# Substitutions in a minibinder against a bacterial SRPBCC domain-containing protein

Target, a bacterial SRPBCC domain-containing protein: MRDAFIQQIDIEASIETVFDHFVKPEFMVRWMGEFARLDAQDGGLFSVDIDGVLIRGEYTKIDRPTFIEIAWGEAGNELMPPGSTQLSISLQDRGGSTSLTLTHSGLQDSEFEKHAYGWPIFLARLDSASRGQDPGAYPWSETN

Starting minibinder: MYVFRPKGRPFSPEVMSRLAAPLKKVKNDVDAVSAVLREFARLYDDDDDDDVYYVLDVDEENGDSSLYYYYN

Predicted structure:
């Protein structure tokens, strides 16, 4: 049994703005992925392509503006099938900024390492995007 | 609604017109929409700097769809 990946950051943006980056496809692609379809309601479809990796699952709980839970997985990946892991986002309003805690549980060893590498990068991008700034190119891709 | 933000450069208007029929055909299948968009991005990769968001908006009641884009 492996412990969850957990990361906390503070974002200088309103809780509503930060929340919207997890439930609106036009905001999602500002910081994570290039393709999104998000049916943001309990049991609704969660679908994001991240550099061609097909993340598929569903929203298991949405409590606007403080909590989002997503069943998260990857199409074609037997180590992390669609919907097989749990991603939760907890938000706390700090009166001009937002405390965000990301918890990702159910990841097998190699998938944990990949996500532990990726989440800090994506969360830095979320911080920039939530503040209305362009996060730019990913560190692993060619610049434009 | 589907949103797509291609890596690198946006599709030209000519490529956009070629996308409409394939996307309309598969509009209710997330994986098929994703696959069509990825294939077009692969085929029509060029060096334009524009930051463009593509939207496929599907009307669930009558099955109509529209494809449009906007600049960031």
């Amino acid at each position: 049994m492996r412990d969850a990946f957990i990361q906390q950051i503070d974002i200088e943006a309103s809780i509503e703005t930060v929340f919207d980056h997890f439930v609106k496809p036009e905001f999602m692609v500002r910081w994570m992925g290039e393709f999104a379809r998000l049916d943001a309601q309990d049991g609704g479809l969660f679908s994001v392509d991240i550099d061609g990796v097909l993340i598929r699952g569903e929203y298991t709980k949405i409590d606007r503006p403080t909590f989002i839970e997503i069943a998260w997985g990857e199409a074609g990946n037997e180590l992390m099938p669609p919907g097989s892991t749990q991603l939760s986002i907890s938000l706390q309003d700090r009166g001009g900024s937002t405390s965000l805690t990301l918890t990702h549980s159910g990841l097998q060893d190699s998938e944990f390492e990949k996500h532990a590498y990726g989440w800090p990068i994506f969360l830095a991008r979320l911080d920039s995007a939530s503040r209305g700034q362009d996060p730019g190119a990913y560190p692993w891709s060619e610049t434009n | 609604m589907y949103v797509f933000r291609p890596k690198g450069r946006p599709f030209s208007p000519e490529v956009m017109s070629r996308l409409a029929a394939p996307l309309k055909k598969v509009k209710n299948d997330v994986d098929a929409v994703s696959a069509v968009l990825r294939e077009f991005a692969r085929l029509y990769d060029d060096d334009d700097d524009d930051d463009v968001y593509y939207v496929l908006d599907v009307d669930e009641e009558n099955g109509d769809s529209s494809l449009y884009y906007y600049y960031n």

All structures and changes in binding described here were predicted by computation, and none was checked by measurement.

## Mutant 1: Phe4→Tyr/Ser34→Ala/Asp45→Leu

Phe4→Tyr/Ser34→Ala/Asp45→Leu was, by prediction, probably a better binder than the start, and became the best design so far. In the binder's first strand, Tyr4 lay against target Glu34 and Phe35, as phenylalanine had. In the second helix, Ala34 kept serine's contact with target Phe35 but gave up its hydrogen bond to target Asp49. Binder loop position 45 made no lasting contact either way, and binder Tyr53 lost touch with target Arg30.

A small nonpolar side chain may suit the aromatic ring of target Phe35, but no single substitution could be credited.

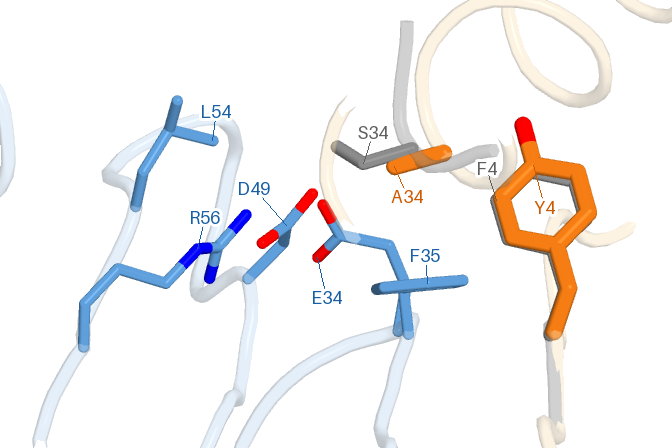
Ser34→Ala and Phe4→Tyr near target Glu34, Phe35 and Asp49, with old side chains in gray, new ones in orange and target residues in blue. Only one of the repeated predictions is pictured each time, with dashes for its possible hydrogen bonds; the text counts only contacts that most of the models share.

## Mutant 2: Ala34→Asn

Ala34→Asn gave a large predicted affinity loss against the best design so far and was dropped. Alanine had rested on target Phe35, whereas the mutant could not be placed reliably on the target. Asparagine is both larger and more polar, so its amide may have been crowded or buried without hydrogen-bond partners.

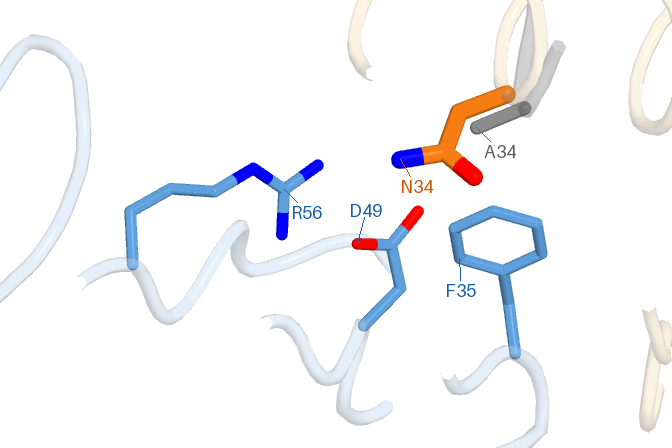
Ala34→Asn, laid onto the earlier design's pose, with target Phe35, Asp49 and Arg56.

## Mutant 3: Tyr2→Trp/Val3→Trp

Predictions flagged Tyr2→Trp/Val3→Trp for a possible large affinity loss, and neither substitution was kept. Binder Tyr2 had lain against target Phe35 and Arg37, hydrogen-bonding to the latter. Binder Val3 had touched target Pro25 and Glu26 while its backbone paired with target Ala36. No dependable complex emerged, perhaps because this closely paired strand lacked room for one or both indole rings.

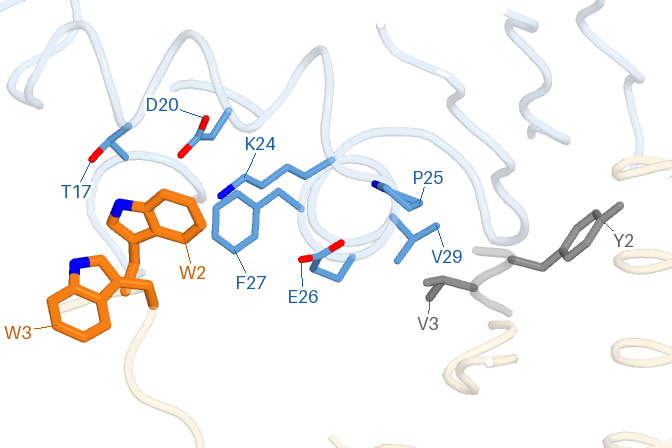
Tyr2→Trp and Val3→Trp, superimposed on the earlier pose, with target residues including Pro25, Glu26 and Val29.

## Mutant 4: Val3→Met/Asp31→Glu/Leu37→Pro

Val3→Met/Asp31→Glu/Leu37→Pro was modelled as probably a far worse binder and was discarded, with no clear binding mode. Besides altering the strand at Val3, it changed two residues of the binder's second helix: Asp31, which had formed a salt bridge with target Arg56, and Leu37, which had leaned on target Phe35. Proline interrupts helical hydrogen bonding, making it a plausible but unproven cause.

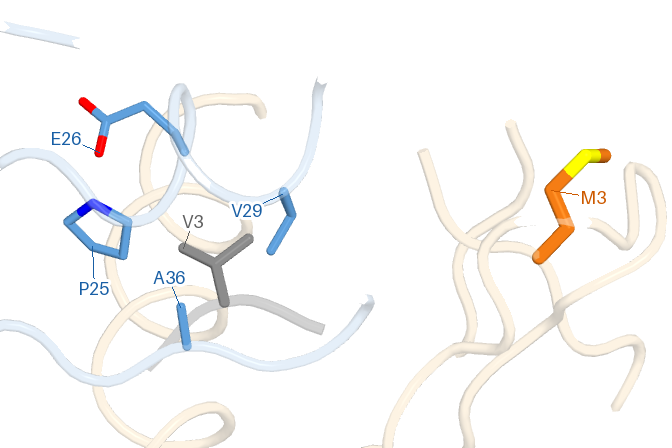
Val3→Met, overlaid on the earlier pose, with target Pro25, Glu26, Val29 and Ala36.

## Mutant 5: Tyr2→Trp

Tyr2→Trp alone produced a large predicted affinity loss, so tyrosine stayed. Its contacts with target Phe35 and Arg37 gave way to an uncertain placement of the whole binder. Changing position 2 was therefore damaging even with binder Val3 intact. Tryptophan is aromatic too, but its wider ring and missing hydroxyl may have fitted this site poorly.

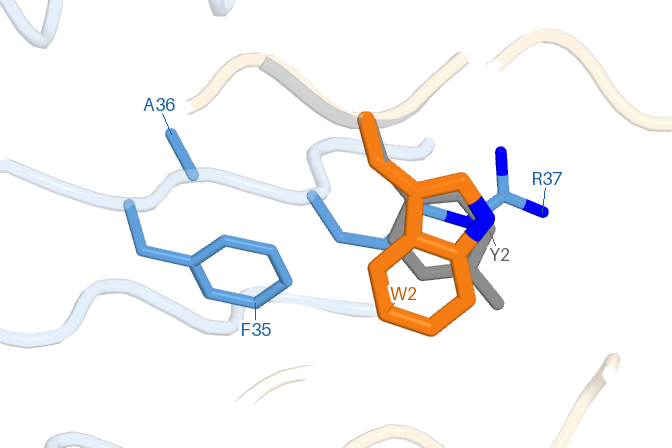
Tyr2→Trp beside target Phe35, Ala36 and Arg37.

## Mutant 6: Val3→Met/Tyr4→Val

Val3→Met/Tyr4→Val drew a flag for a possible steep loss of computed affinity and was rejected. The original strand residues had covered target Pro25, Glu26, Glu34 and Phe35, but the mutant found no trustworthy position. A flexible methionine replaced a compact, strand-favoring valine, and position 4 lost its broad ring. Either could have disturbed the strand's fit.

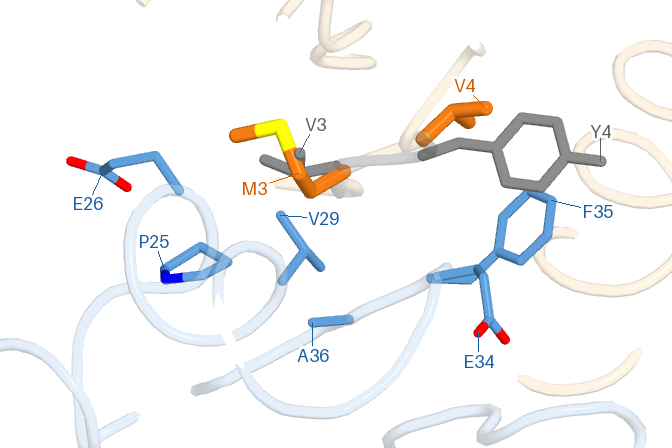
Val3→Met and Tyr4→Val with target Pro25, Glu26, Glu34 and Phe35.

## Mutant 7: Ser17→Glu

Ser17→Glu probably made a better binder, according to the predictions, and was carried forward. Position 17, in the binder's first helix, had no consistent target contact as serine or glutamate. Elsewhere, binder Asn72 lost its hydrogen bond to target Arg30. The contacts did not explain the gain, although glutamate favors helices more than serine does and may have steadied the fold.

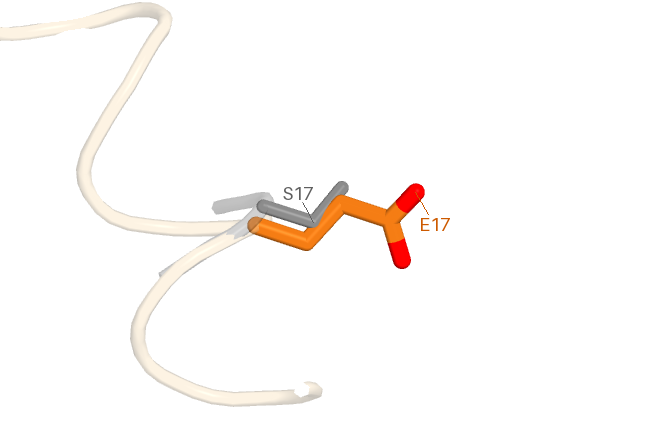
Ser17→Glu, with no target residue close enough to be drawn.

## Mutant 8: Tyr2→Val

Tyr2→Val led to a large predicted affinity loss and was set aside. Valine still touched target Phe35 and Arg37, but the hydrogen bond to Arg37 disappeared. A new hydrogen bond from binder Arg5 to the backbone of target Arg30 did not compensate. Together with the tryptophan result, this suggested that the site favored tyrosine's particular combination of ring size and hydroxyl.

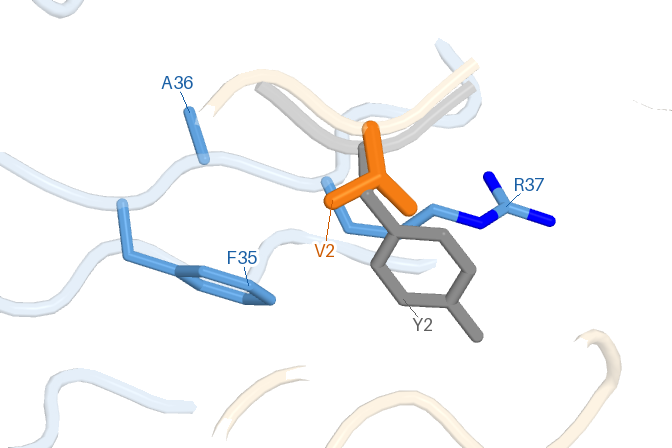
Tyr2→Val next to target Phe35, Ala36 and Arg37.

## Mutant 9: Met1→Arg/Glu39→Phe

Met1→Arg/Glu39→Phe was flagged as possibly making no difference to predicted affinity and was not adopted. At the binder's N-terminus, Arg1 kept methionine's contact with target Pro25 and added a salt bridge to target Glu26. Position 39 in the second helix had no stable contact before or after. Exposed salt bridges often yield little because water already solvates both charges, which may have applied here.

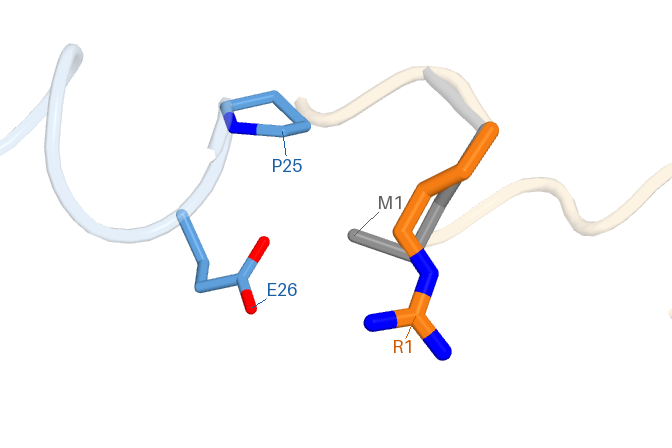
Met1→Arg with target Pro25 and Glu26.

## Mutant 10: Ala34→Leu

Ala34→Leu was computed to be probably a much worse binder, and alanine was retained. Where alanine had sat against target Phe35, leucine left the complex poorly defined. Since nonpolar leucine and polar asparagine both fared badly, size looked a likelier limit than polarity at this point on the helix.

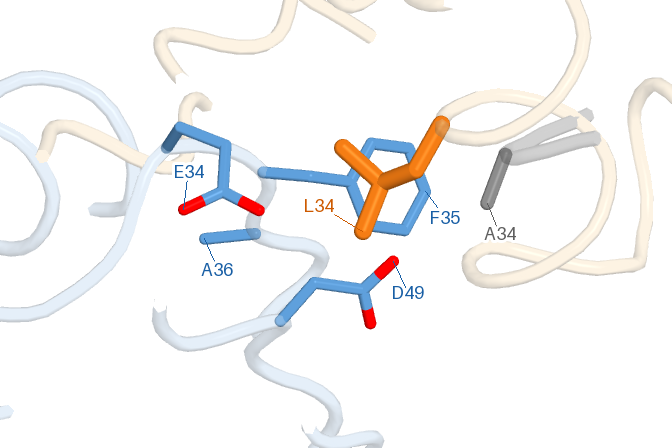
Ala34→Leu, laid onto the earlier pose, with target Glu34, Phe35, Ala36 and Asp49.

## Mutant 11: Arg5→Tyr/Arg38→His

Arg5→Tyr/Arg38→His brought a large predicted affinity loss and was abandoned. Binder Arg5, just past the first strand, had lain against target Val29, hydrogen-bonded to its backbone and paired main chains with target Glu34. Binder Arg38 had reached from the second helix to form a salt bridge with target Asp49. Neither replacement offers arginine's reach or dependable positive charge, which may explain why no convincing complex formed.

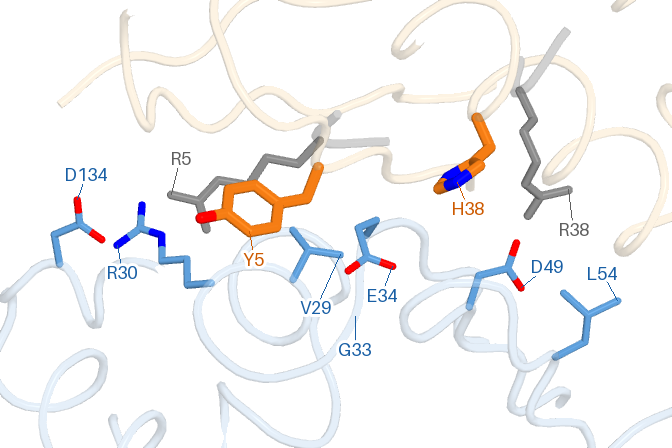
Arg5→Tyr and Arg38→His with target residues including Val29, Glu34 and Asp49.

## Mutant 12: Met1→Arg/Arg18→Leu/Glu39→Phe

Predictions marked Met1→Arg/Arg18→Leu/Glu39→Phe as possibly neutral for affinity, leaving the best design so far unchanged. Binder Arg1 again touched target Pro25 and gained a salt bridge to target Glu26, while the binder's helical positions 18 and 39 made no regular contact in either form. Adding Leu18 to the pair from mutant 9 made no evident difference.

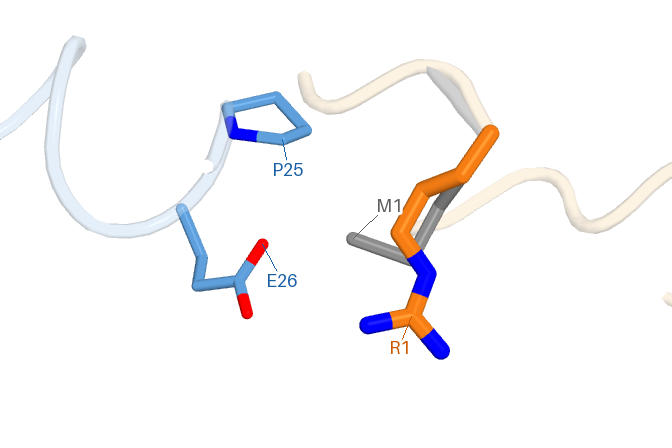
Met1→Arg alongside target Pro25 and Glu26.

## Mutant 13: Tyr53→Thr

Tyr53→Thr was probably a neutral change in modelled binding and was not carried forward. In the binder's second strand, tyrosine had reached target Val29, while the shorter threonine held no lasting contact. Binder Val3 now touched Val29 instead, possibly compensating. The large ring thus appeared dispensable.

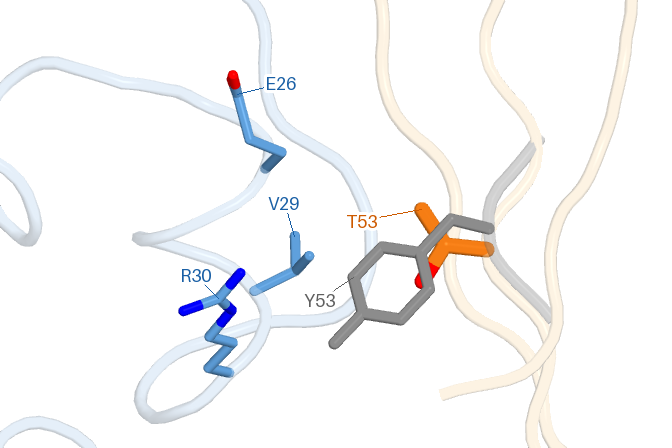
Tyr53→Thr near target Glu26, Val29 and Arg30.

## Mutant 14: Lys7→Glu

Lys7→Glu showed a large predicted affinity loss and was dropped. This binder loop lysine had only grazed target Asp134, yet the mutant could not be positioned with any certainty. Reversing the charge may have created repulsion, especially as binder Asp51 had been near that same aspartate in the starting design. Charges can matter even with little direct contact.

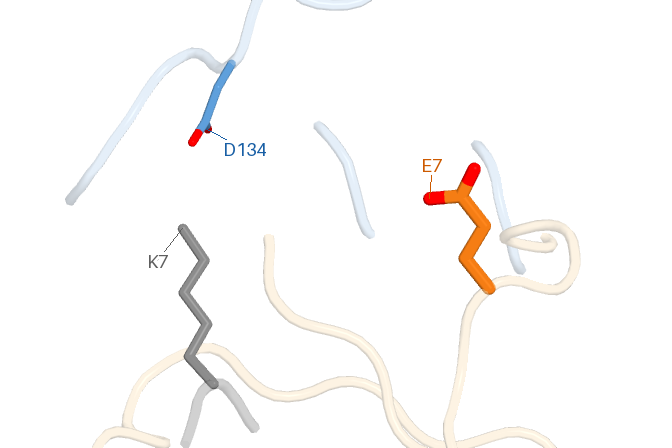
Lys7→Glu, superimposed on the earlier pose, with target Asp134.

## Mutant 15: Val30→Tyr/Leu37→Val/Tyr70→Asn

Val30→Tyr/Leu37→Val/Tyr70→Asn was flagged for a possible large loss of predicted affinity and was rejected, its binding mode unresolved. From the second helix, binder Val30 had met target Phe35 and Leu45, and binder Leu37 had also met Phe35. Tyr70, in the binder's third strand, had merely brushed target Glu26. Enlarging one helix residue while shrinking another may have spoiled the fit around Phe35, though the effects were not separated.

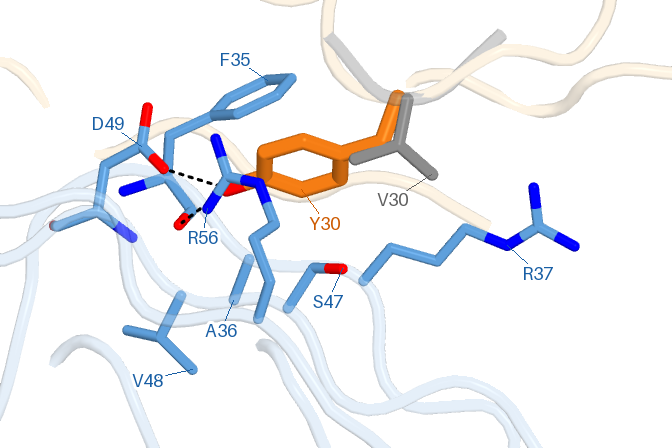
Val30→Tyr with target residues including Phe35, Arg37, Ser47 and Arg56.

## Mutant 16: Lys7→Thr/Lys27→Ala/Tyr53→Ile

Lys7→Thr/Lys27→Ala/Tyr53→Ile was, by prediction, probably a far worse binder and was not kept. The binder's loop residues Lys7 and Lys27 had made glancing contact with target Asp134 and Arg37, respectively, and its Tyr53 had rested on target Val29. No reliable arrangement replaced these contacts. Mutants 13 and 14 made the loss of Lys7 a reasonable suspect, without clearing the other substitutions.

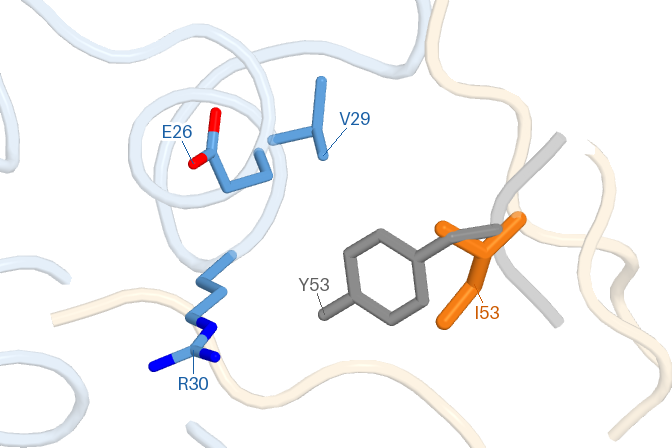
Tyr53→Ile, overlaid on the earlier pose, with target Glu26, Val29 and Arg30.

## Mutant 17: Pro22→Val/Asp48→Gly

Pro22→Val/Asp48→Gly gave a predicted affinity gain and became the best design so far. Neither binder position engaged the target consistently before or after, so contacts offered no explanation. Removing proline may have regularized the first helix, or glycine may have eased repulsion within an aspartate-rich loop. Neither substitution was tried alone.

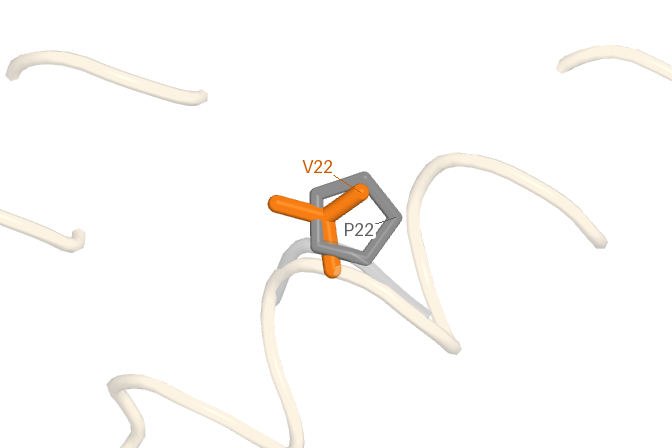
Pro22→Val, with no target residue near enough to show.

## Mutant 18: Arg5→Met/Lys27→Leu/Ala34→Arg

Arg5→Met/Lys27→Leu/Ala34→Arg raised a flag for a possible severe loss of modelled affinity and was discarded, having yielded no credible complex. Methionine could not reproduce the side-chain hydrogen bond from binder Arg5 to the backbone of target Val29. Binder Lys27 had only skimmed target Arg37. Arginine at binder position 34 put bulk where alanine had met target Phe35, so the result fitted the suspected size limit without isolating it.

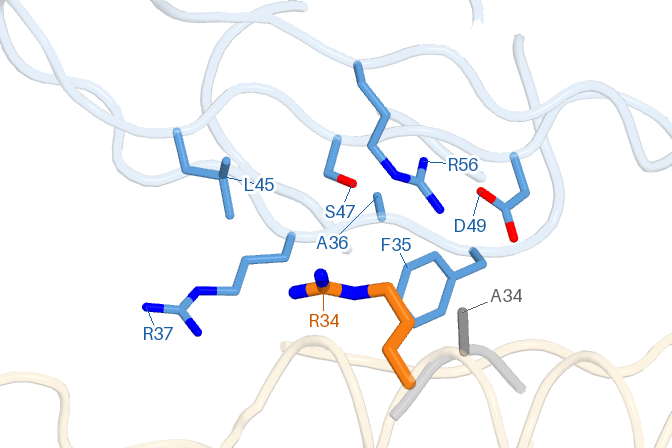
Ala34→Arg, laid onto the earlier pose, with target residues including Phe35, Asp49 and Arg56.

## Mutant 19: Arg5→Lys/Val30→Leu

Arg5→Lys/Val30→Leu was modelled as probably a much worse binder and was not adopted. Binder Lys5 still touched target Val29 and paired backbones with target Glu34, but lost the hydrogen bond to Val29. Binder Leu30 stayed on target Phe35 while trading target Leu45 for Arg37, Ser47 and Arg56, and binder Tyr53 regained target Arg30.

Conservative substitutions and new contacts thus guaranteed nothing. The missing hydrogen bond, crowding by leucine, or both may have been responsible.

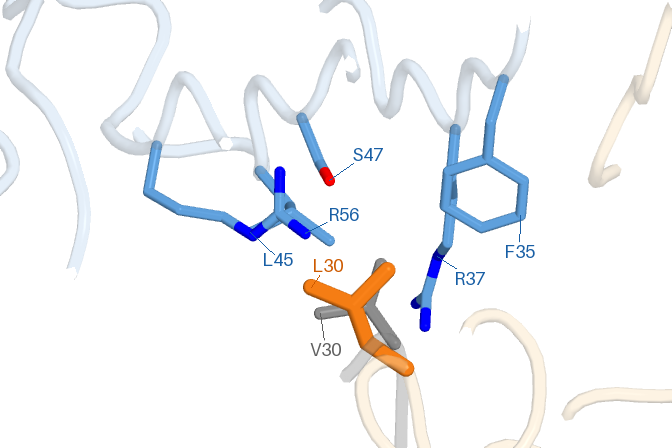
Val30→Leu among target Phe35, Arg37, Leu45, Ser47 and Arg56.

## The final design

The best design overall was mutant 17, carrying Phe4→Tyr/Ser17→Glu/Pro22→Val/Ser34→Ala/Asp45→Leu/Asp48→Gly. It was predicted to bind far better than the start, with a confidently modelled interface.

Final sequence: MYVYRPKGRPFSPEVMERLAAVLKKVKNDVDAVAAVLREFARLYLDDGDDDVYYVLDVDEENGDSSLYYYYN

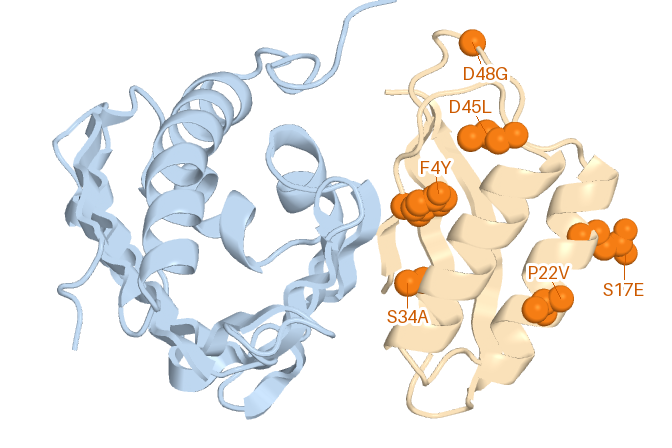
The whole final complex, with the target in pale blue, the binder in pale orange and side chains that differ from the start as orange spheres.

## What this target wants from a binder

The predictions favored a strand and a helix meeting around target Phe35. Along the strand and just beyond it, binder Val3 and Arg5 paired backbones with target Ala36 and Glu34. The preferred binder side chains were tyrosine at 2, hydrogen-bonded to target Arg37, compact valine at 3, an aromatic ring at 4, and arginine at 5 to reach the backbone of target Val29. Of these positions, only 2 was varied alone.

On the helix, the favored design set nonpolar Val30, Val33, Ala34 and Leu37 against target Phe35, with a small side chain at 34 the clearest preference. Binder Asp31 and Arg38 complemented the charges of target Arg56 and Asp49. Binder positions 1 and 53 tolerated arginine and threonine without benefit, while some substitutions away from the interface improved predicted binding.

The predictions argued against tryptophan or valine at binder position 2, bulk at 34, and glutamate in place of Lys7 near target Asp134. More tentatively, because the substitutions came in groups, they disfavored replacing Arg5, enlarging Val30, or putting proline or valine at position 37.